Mutating an antibody against SUMO

The target is small ubiquitin-related modifier (SUMO): MSEEKPKEGVKTENDHINLKVAGQDGSVVQFKIKRHTPLSKLMKAYCERQGLSMRQIRFRFDGQPISETDTPAQLEMEDEDTIDVFQQQTGGVRGGQLPLGCSP

The starting binder is an antibody Fv: VH: EVQLVESGGGLVQPGGSLRLSCAASGFTSSDYETHWVRQAPGKGLEWVASIYGGGDMVSYADSVKGRFTISADTSKNTAYLQMNSLRAEDTAVYYCARQLEVLRGGGGTLSLTAYWGQGTLVTVSS VL: DIQMTQSPSSLSASVGDRVTITCRASQSINNGLAWYQQKPGKAPKLLIYSASSLLSGVPSRFSGSRSGTDFTLTISSLQPEDFATYYCQQNYNPPYKTFGQGTKVEIK

Computed backbone of the complex, before any changes:
Amino acid sequence: MSEEKPKEGVKTENDHINLKVAGQDGSVVQFKIKRHTPLSKLMKAYCERQGLSMRQIRFRFDGQPISETDTPAQLEMEDEDTIDVFQQQTGGVRGGQLPLGCSP
Amino acid sequence: EVQLVESGGGLVQPGGSLRLSCAASGFTSSDYETHWVRQAPGKGLEWVASIYGGGDMVSYADSVKGRFTISADTSKNTAYLQMNSLRAEDTAVYYCARQLEVLRGGGGTLSLTAYWGQGTLVTVSS
Amino acid sequence: DIQMTQSPSSLSASVGDRVTITCRASQSINNGLAWYQQKPGKAPKLLIYSASSLLSGVPSRFSGSRSGTDFTLTISSLQPEDFATYYCQQNYNPPYKTFGQGTKVEIK
């Protein structure tokens, strides 16, 4: 009885999950991240790939801010969960009206 | 001096396995992204897989999902590509590449795929 | 999947010519576009990142631009060492780091 399909299916690493990062513009970027990795690494990678500064955006899960030391395991994230991204001062001021704030 | 050296290529039958290695030297940090990019003879470049650091984050091209596994040993500054269930269309030169980090104005860091190895040839044929 | 459509597939040009290569993304990738040069038997070489930023050491005759999802690599005055194959790559979404199919620039 050898055939066949026993293949092993895809052997994902047991400690990784897929997370979606959703922007206000409807964009979605996917990451496969270890459950015990600080989410600050995902946030840094997102910013570096989007051309954004960490100071200009905020990340939320289930409506709550994500702190730099939070992990997917600590927040009890499940596979295919979504992290939402918000501009800190979206749109900003053009032409010298209100300045775009840098975070403190 | 920064160097990337691929190894582990060779001739293998369809359905077989190979493990490629990408040894990095001259880097001072293990938090770089490492990428595998392949090029079939006479064809263009195809991204295969990426890993951040020691495996904190990974990603794969659809053409290799379920068959290839990317991993790293940060203590050896080495990334690996385990290739299983190989097919004729996996025949290619496999390059590893690493990110150069450049500081941006405004306090961010930009990662550029600027360091490349010489490539290692994988041939899948009966 | 994000698909990158690169054109032309090849072109012939003389030293001194202005050369333009185009890459179109199937959806928005913001500025997440890089250009590479590859000569036969060699690894690719990064020229331009973030659509228009020149890597240190790349000659200023190379430039990149973006209009929406259309990206252009321009060589303002082609030199003998510029005869090579050029690839665009999107690196906006990691599992979809897709290369264009390449443009071979040949001597006329």

The site spans a target strand, Ser27 to Lys34, and a helix, Lys41 to Gln50, along with nearby loops. It mixes hydrophobic residues such as Phe31 and Ile33 with charged ones such as Lys41, Glu48 and Arg49. Nobody has measured binding here: all structures and outcomes are computed predictions.

Antibody residues carry H: (heavy) or L: (light) and are numbered sequentially along each chain; target residues have no prefix. Each mutant is compared with the parent sequence, the best design so far.

1. Does H:p.Val58Glu/H:p.Gly106Asn/L:p.Asn93Tyr outperform the parent sequence at binding? No, it is predicted to underperform badly. In the parent, H:Val58 pairs its backbone with Lys32 and packs against it, L:Asn93 rests on Val29, and H:Gly106 grazes Arg55. The mutant has no reliable pose, so its contacts are unknown. Glutamate could complement Lys32, but it favors strand geometry less than valine, which may matter more.

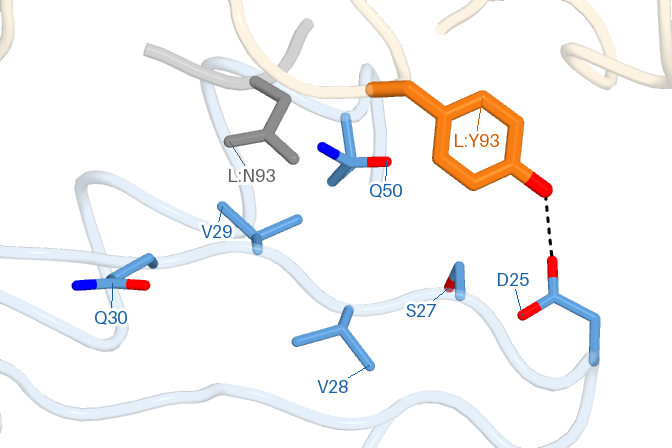
L:p.Asn93Tyr near Ser27 to Gln30, with the old side chain gray, the new one orange and target residues blue. Dashes in these pictures mark polar contacts in a single prediction; a bond that most other predictions lack is treated as absent in the text.

2. How would you characterise the impact of H:p.Met57Asn/H:p.Gly106Tyr on the bound state? The modelled complex is strongly destabilised. H:Met57, in CDR-H2, nestles among Phe31, Ile33, Lys41 and Leu42, between strand and helix. Short, polar asparagine seems a poor filler for that greasy spot, though tyrosine at the peripheral H:106 could also contribute. No dependable pose emerges.

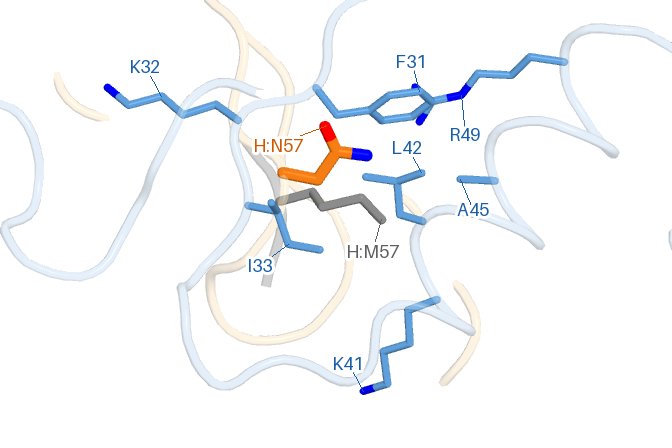
H:p.Met57Asn laid onto the parent's pose, near Phe31, Ile33, Lys41 and Leu42.

3. Suppose someone swaps in H:p.Val58Asp/L:p.Asn30Leu. Is that an upgrade for binding? No, it is a large predicted downgrade. L:Asn30 only brushes Gln50, whereas H:Val58 holds the strand at Lys32. The mutant cannot be placed with confidence. Both acids tried at H:58 accompany big losses, suggesting that an opposite charge is no substitute for valine's packing.

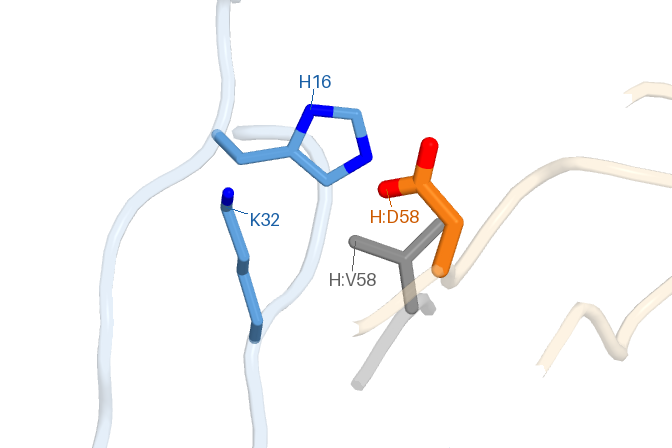
H:p.Val58Asp beside His16 and Lys32.

4. Does H:p.Asp31Leu/H:p.Thr109Ser/L:p.Pro94Ile leave binding intact? No, predicted binding is severely impaired. H:Asp31 and H:Thr109 make only glancing contact with Lys41 and Glu48, respectively, while L:Pro94 sits against Phe31 and Arg49. Branched isoleucine may fit that space poorly, but with three mutations and no settled pose, the cause stays open.

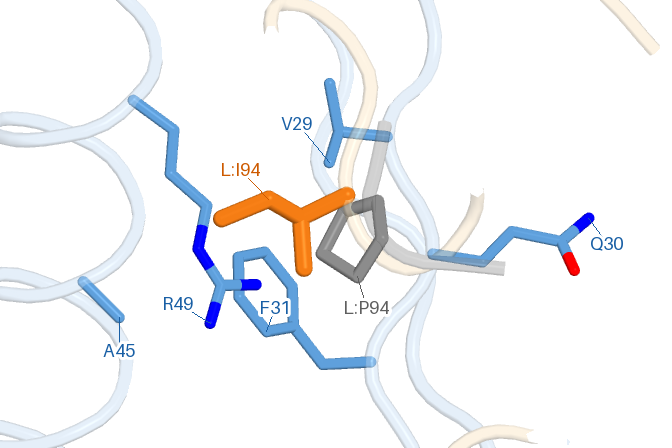
L:p.Pro94Ile overlaid on the parent's pose, near Phe31 and Arg49.

5. Does H:p.Gly54Lys/H:p.Gly106Ser/L:p.Tyr92Val bind better than the parent? No, it is predicted to underperform, and its pose is uncertain. L:Tyr92, in CDR-L3, packs against Gln50 and hydrogen-bonds to it through both side chain and backbone. Valine lacks that reach and polar tip. Lysine at H:54 might also be repelled by neighboring Lys34, while H:106 lies at the fringe.

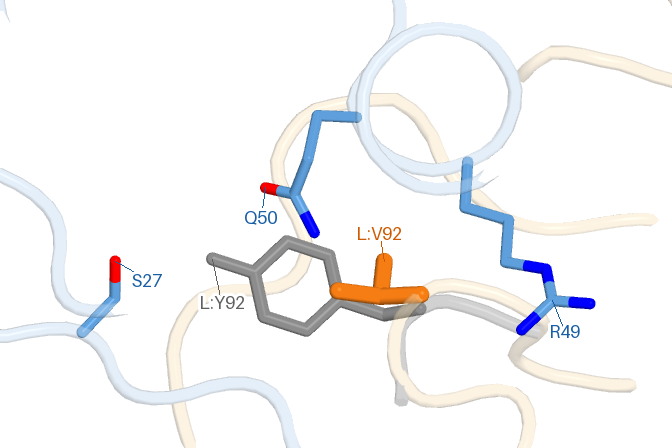
L:p.Tyr92Val placed on the parent's pose, with Ser27, Arg49 and Gln50.

6. What does H:p.Tyr52Phe/H:p.Leu110Phe/L:p.Asn30His do to the bound state? It greatly destabilises the computed complex. H:Tyr52 leans on Lys41, and phenylalanine keeps the ring, dropping only the hydroxyl. H:Leu110 and L:Asn30 merely skim Glu48 and Gln50. No trustworthy pose results, and the parent's contacts do not explain so large a loss.

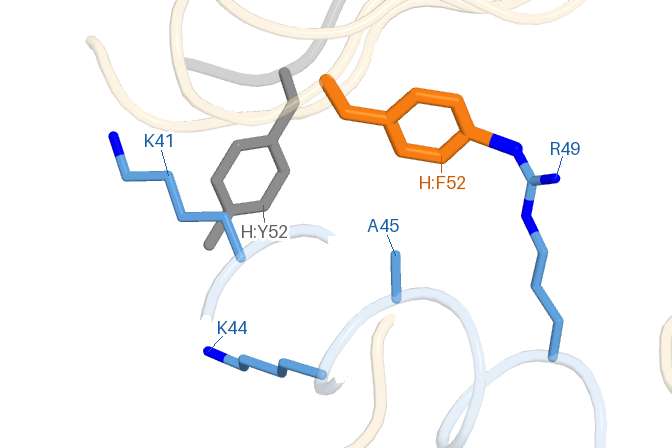
H:p.Tyr52Phe with Lys41, Lys44, Ala45 and Arg49.

7. Would swapping in H:p.Gly54Ala/H:p.Thr109Tyr/L:p.Asn91Val be an upgrade? No, the prediction is a downgrade, without a clear pose. The original residues lie at the edge of contact with Lys34, Glu48 and Arg49, respectively. Glycine permits backbone angles that other residues resist, so CDR-H2 may need it at H:54, though that is only an inference.

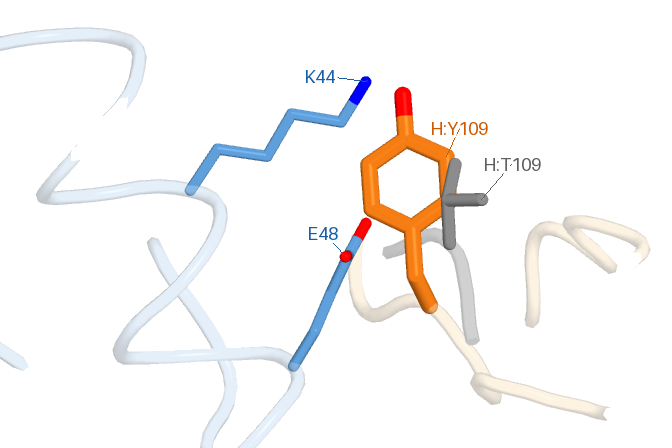
H:p.Thr109Tyr near Lys44 and Glu48.

8. Does binding survive L:p.Asn91Phe/L:p.Tyr92Val/L:p.Pro94Trp? No, it is predicted to suffer heavily. This rewrite of CDR-L3 removes the tyrosine that grips Gln50 and adds large rings at two positions that adjoin Arg49 in the parent. Crowding against the helix is plausible, but there is no firm pose to confirm it.

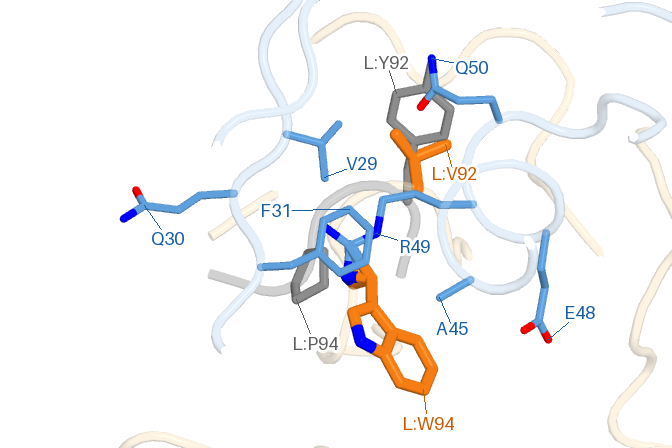
L:p.Pro94Trp and L:p.Tyr92Val, with target residues including Phe31, Arg49 and Gln50.

9. Does H:p.Tyr52Leu/H:p.Gly55Tyr/L:p.Asn91Arg outperform the parent? No, its predicted binding falls far short. The mutations remove the ring lying on Lys41, add bulk where the H:Gly55 backbone hydrogen-bonds to His16, and put a positive charge at a position close to Arg49. Any of these could hurt, and the pose is unresolved.

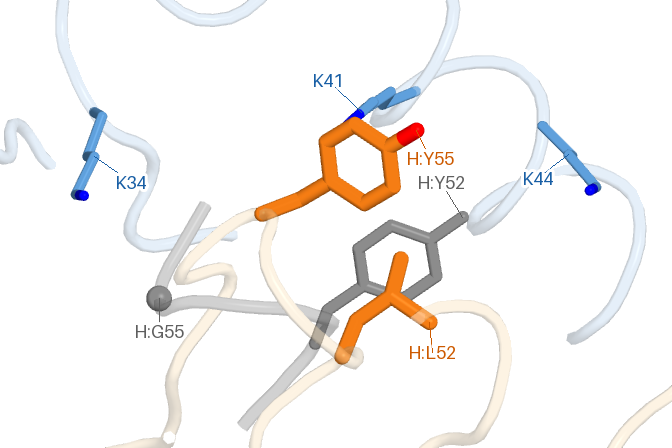
H:p.Gly55Tyr and H:p.Tyr52Leu superimposed on the parent's pose, near Lys34, Lys41 and Lys44.

10. How does H:p.Asp31Gly/H:p.Asp56Glu/H:p.Ser111Val affect the bound state? It is destabilised in the model, with no assured pose. H:Asp56 pairs backbones with Lys34, packs on and hydrogen-bonds to Thr37, and forms a salt bridge with Lys41. Glutamate keeps the charge but may be too long for that network. The mutant also loses the H:Ser111 hydroxyl that bonds to Glu48, and an acid near Lys41 at H:31.

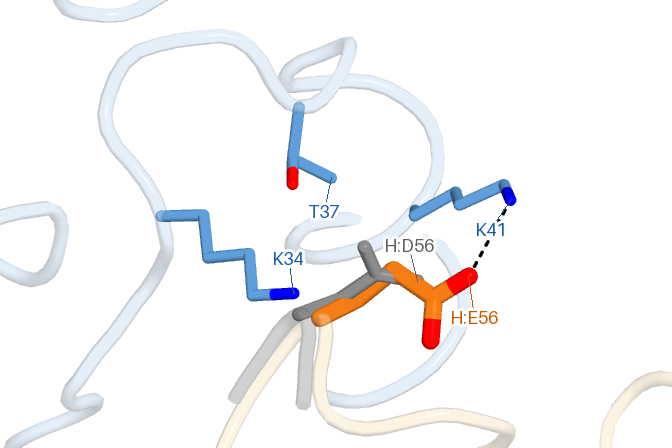
H:p.Asp56Glu among Lys34, Thr37 and Lys41.

11. Suppose the swap is H:p.Glu33Asp/H:p.Gly54Trp/L:p.Pro94Glu. Is that an upgrade? No, it is a steep predicted downgrade. H:Glu33 forms a salt bridge with Arg49 that the shorter aspartate may struggle to reach. Tryptophan displaces a loop glycine near Lys34, and glutamate brings charge to a position packed against hydrophobic Phe31. With no credible pose, these remain suspects.

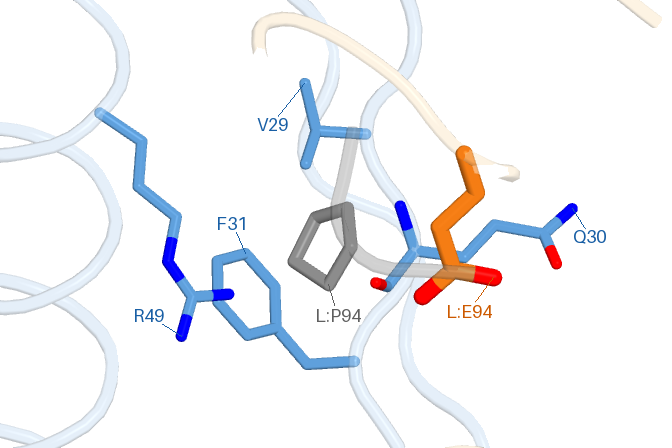
L:p.Pro94Glu set onto the parent's pose, with Val29, Gln30, Phe31 and Arg49.

12. Does H:p.Gly55Trp/H:p.Met57Trp/L:p.Tyr92Ser leave binding intact? No, computed binding deteriorates sharply and the pose is undetermined. Tryptophan is hydrophobic, but its rigid rings may not follow flexible methionine between Phe31 and Leu42. A second tryptophan replaces the glycine bonded to His16, and serine gives up the ring against Gln50.

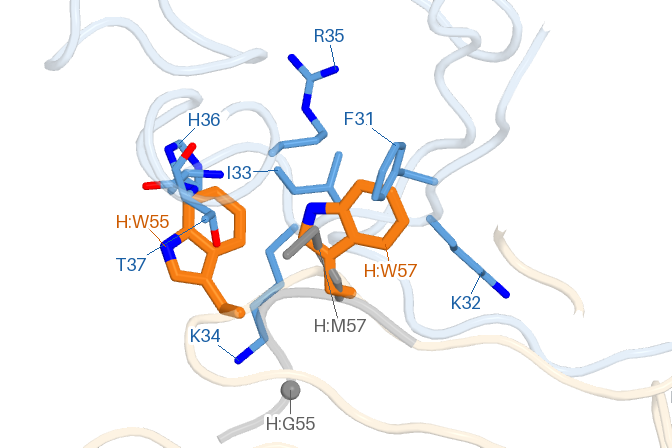
H:p.Met57Trp and H:p.Gly55Trp laid onto the parent's pose, beside Phe31 to Thr37.

13. Does H:p.Asp31Ile/H:p.Leu110Glu/L:p.Tyr92Trp beat the parent at binding? No, it is predicted to do far worse, with no convincing pose. An acid disappears near Lys41, and another appears near Glu48, where repulsion is possible. Tryptophan keeps L:92 aromatic but lacks tyrosine's hydroxyl, so it may not reproduce the bonding to Gln50.

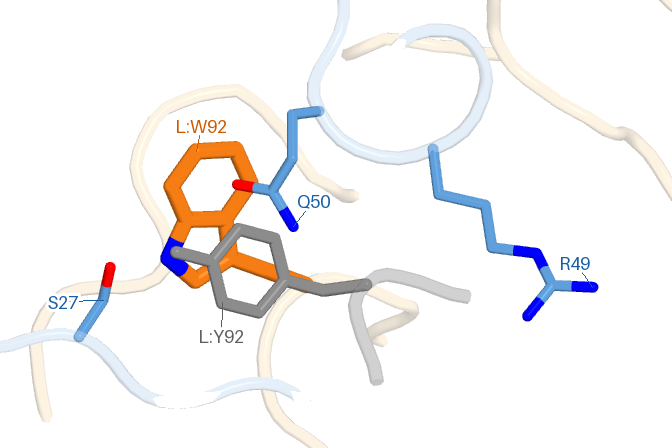
L:p.Tyr92Trp overlaid on the parent's pose, near Ser27, Arg49 and Gln50.

14. How would you characterise the impact of H:p.Ser111Ala/L:p.Gly32Leu/L:p.Pro94Gly on the bound state? The modelled complex is stabilised, and this mutant becomes the parent sequence. The pose shifts. H:Ala111 trades serine's hydrogen bond to Glu48 for packing and a backbone-to-backbone bond with the same residue. L:Leu32 packs against Gln50, where glycine made no lasting contact.

L:Gly94 gives up proline's packing on Phe31 and Arg49, yet L:Tyr92 gains a hydrogen bond to Asp25 and packing on Ser27. Glycine may let the loop settle in a way that isoleucine, tryptophan and glutamate cannot, although no mutation here is tested alone.

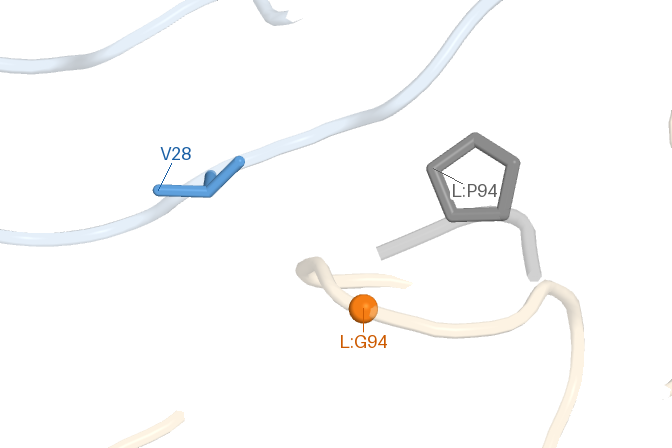
L:p.Pro94Gly near Val28, with the old binder laid onto the new pose.

15. Would H:p.Glu101Arg/H:p.Gly106Ser/H:p.Ala111Tyr be an upgrade for binding? No, it is a major predicted downgrade, and the parent stays. H:Glu101 sits near the like charge of Glu48 but forms a salt bridge with Lys44, so arginine could exchange one repulsion for another. Tyrosine may be too large where H:Ala111 hugs Glu48. H:Gly106 only skirts Ser53 and Gln56. The mutant yields no reliable pose.

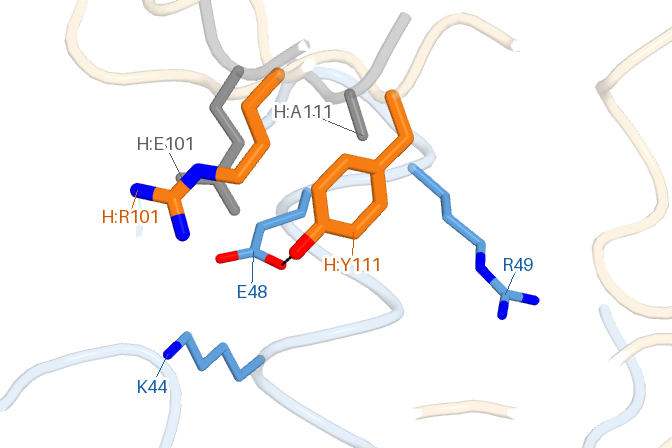
H:p.Ala111Tyr and H:p.Glu101Arg with Lys44, Glu48 and Arg49.

16. Does H:p.Arg104Leu/H:p.Ala114Gly leave binding intact? Yes, and predicted binding improves, so both mutations carry forward. Leucine at H:104 packs on Gly51 as arginine does in the parent, suggesting that this contact needs no charge. H:114 has no stable target contact either way, and a salt bridge between H:Asp31 and Lys41 is lost. The contacts do not account for the gain.

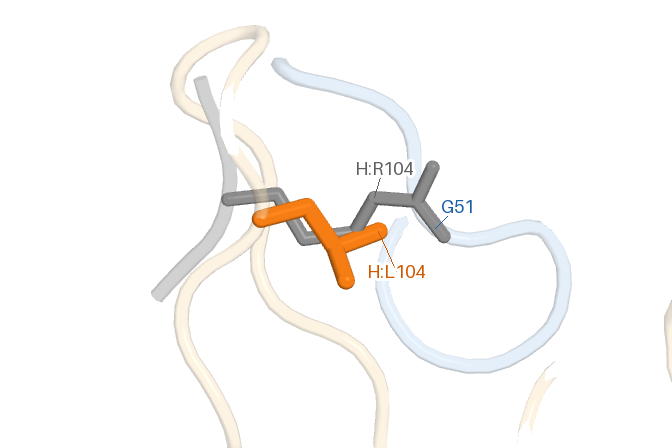
H:p.Arg104Leu next to Gly51.

17. Does H:p.Gln99Asn/H:p.Glu101Leu/H:p.Gly106Ser outperform the parent sequence? Yes, it is predicted to bind better, and all three mutations are kept. Leucine at H:101 only grazes Glu48 but removes a nearby negative charge, plausibly easing repulsion. H:Ser106 gains a backbone hydrogen bond to Gln56, and H:Val58 now packs on His16. Against that, Glu48 loses its hydrogen bond from H:99 and its packing with H:Thr109. Serine at H:106 also appears in two losing mutants, so it is no guarantee of improvement.

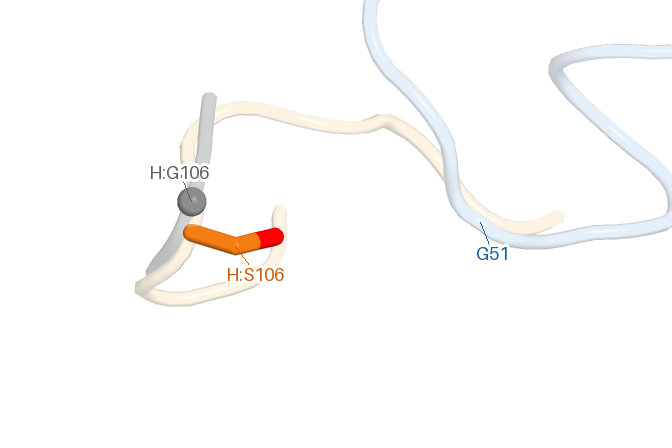
H:p.Gly106Ser near Gly51.

That mutant is the best overall, with a confidently modelled interface and far better predicted binding than the start: VH: EVQLVESGGGLVQPGGSLRLSCAASGFTSSDYETHWVRQAPGKGLEWVASIYGGGDMVSYADSVKGRFTISADTSKNTAYLQMNSLRAEDTAVYYCARNLLVLLGSGGTLALTGYWGQGTLVTVSS VL: DIQMTQSPSSLSASVGDRVTITCRASQSINNLLAWYQQKPGKAPKLLIYSASSLLSGVPSRFSGSRSGTDFTLTISSLQPEDFATYYCQQNYNGPYKTFGQGTKVEIK

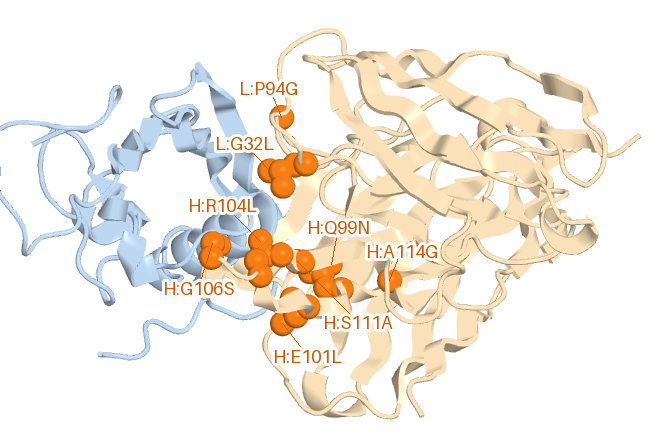
The final complex, with the target pale blue, the binder pale orange and side chains that differ from the start as orange spheres.

What does this target want? Every mutant combines mutations, so the lessons for single positions are inferences. The predictions favor keeping CDR-H2 intact: tyrosine at H:52 against Lys41, glycines at H:54 and H:55, a short acid at H:56 for Thr37 and Lys41, flexible hydrophobic methionine at H:57 among Phe31, Ile33 and Leu42, and valine at H:58 pairing with Lys32.

In the light chain, they favor tyrosine at L:92 reaching Asp25, Ser27 and Gln50, leucine at L:32 against Gln50, and glycine at L:94, whose backbone bonds to Val28 in the final model. In CDR-H3, they favor uncharged residues: small alanine at H:111 against Glu48, leucine at H:101 nearby, leucines at H:104 and H:110 on Gly51, and a backbone bond from H:106 to Gln56.

The predictions argue against acids at H:58, bulk at H:54, H:55, H:111 or L:94, and replacing H:Met57 or L:Tyr92. Close packing and backbone hydrogen bonds appear to serve this charged surface better than adding opposite charges.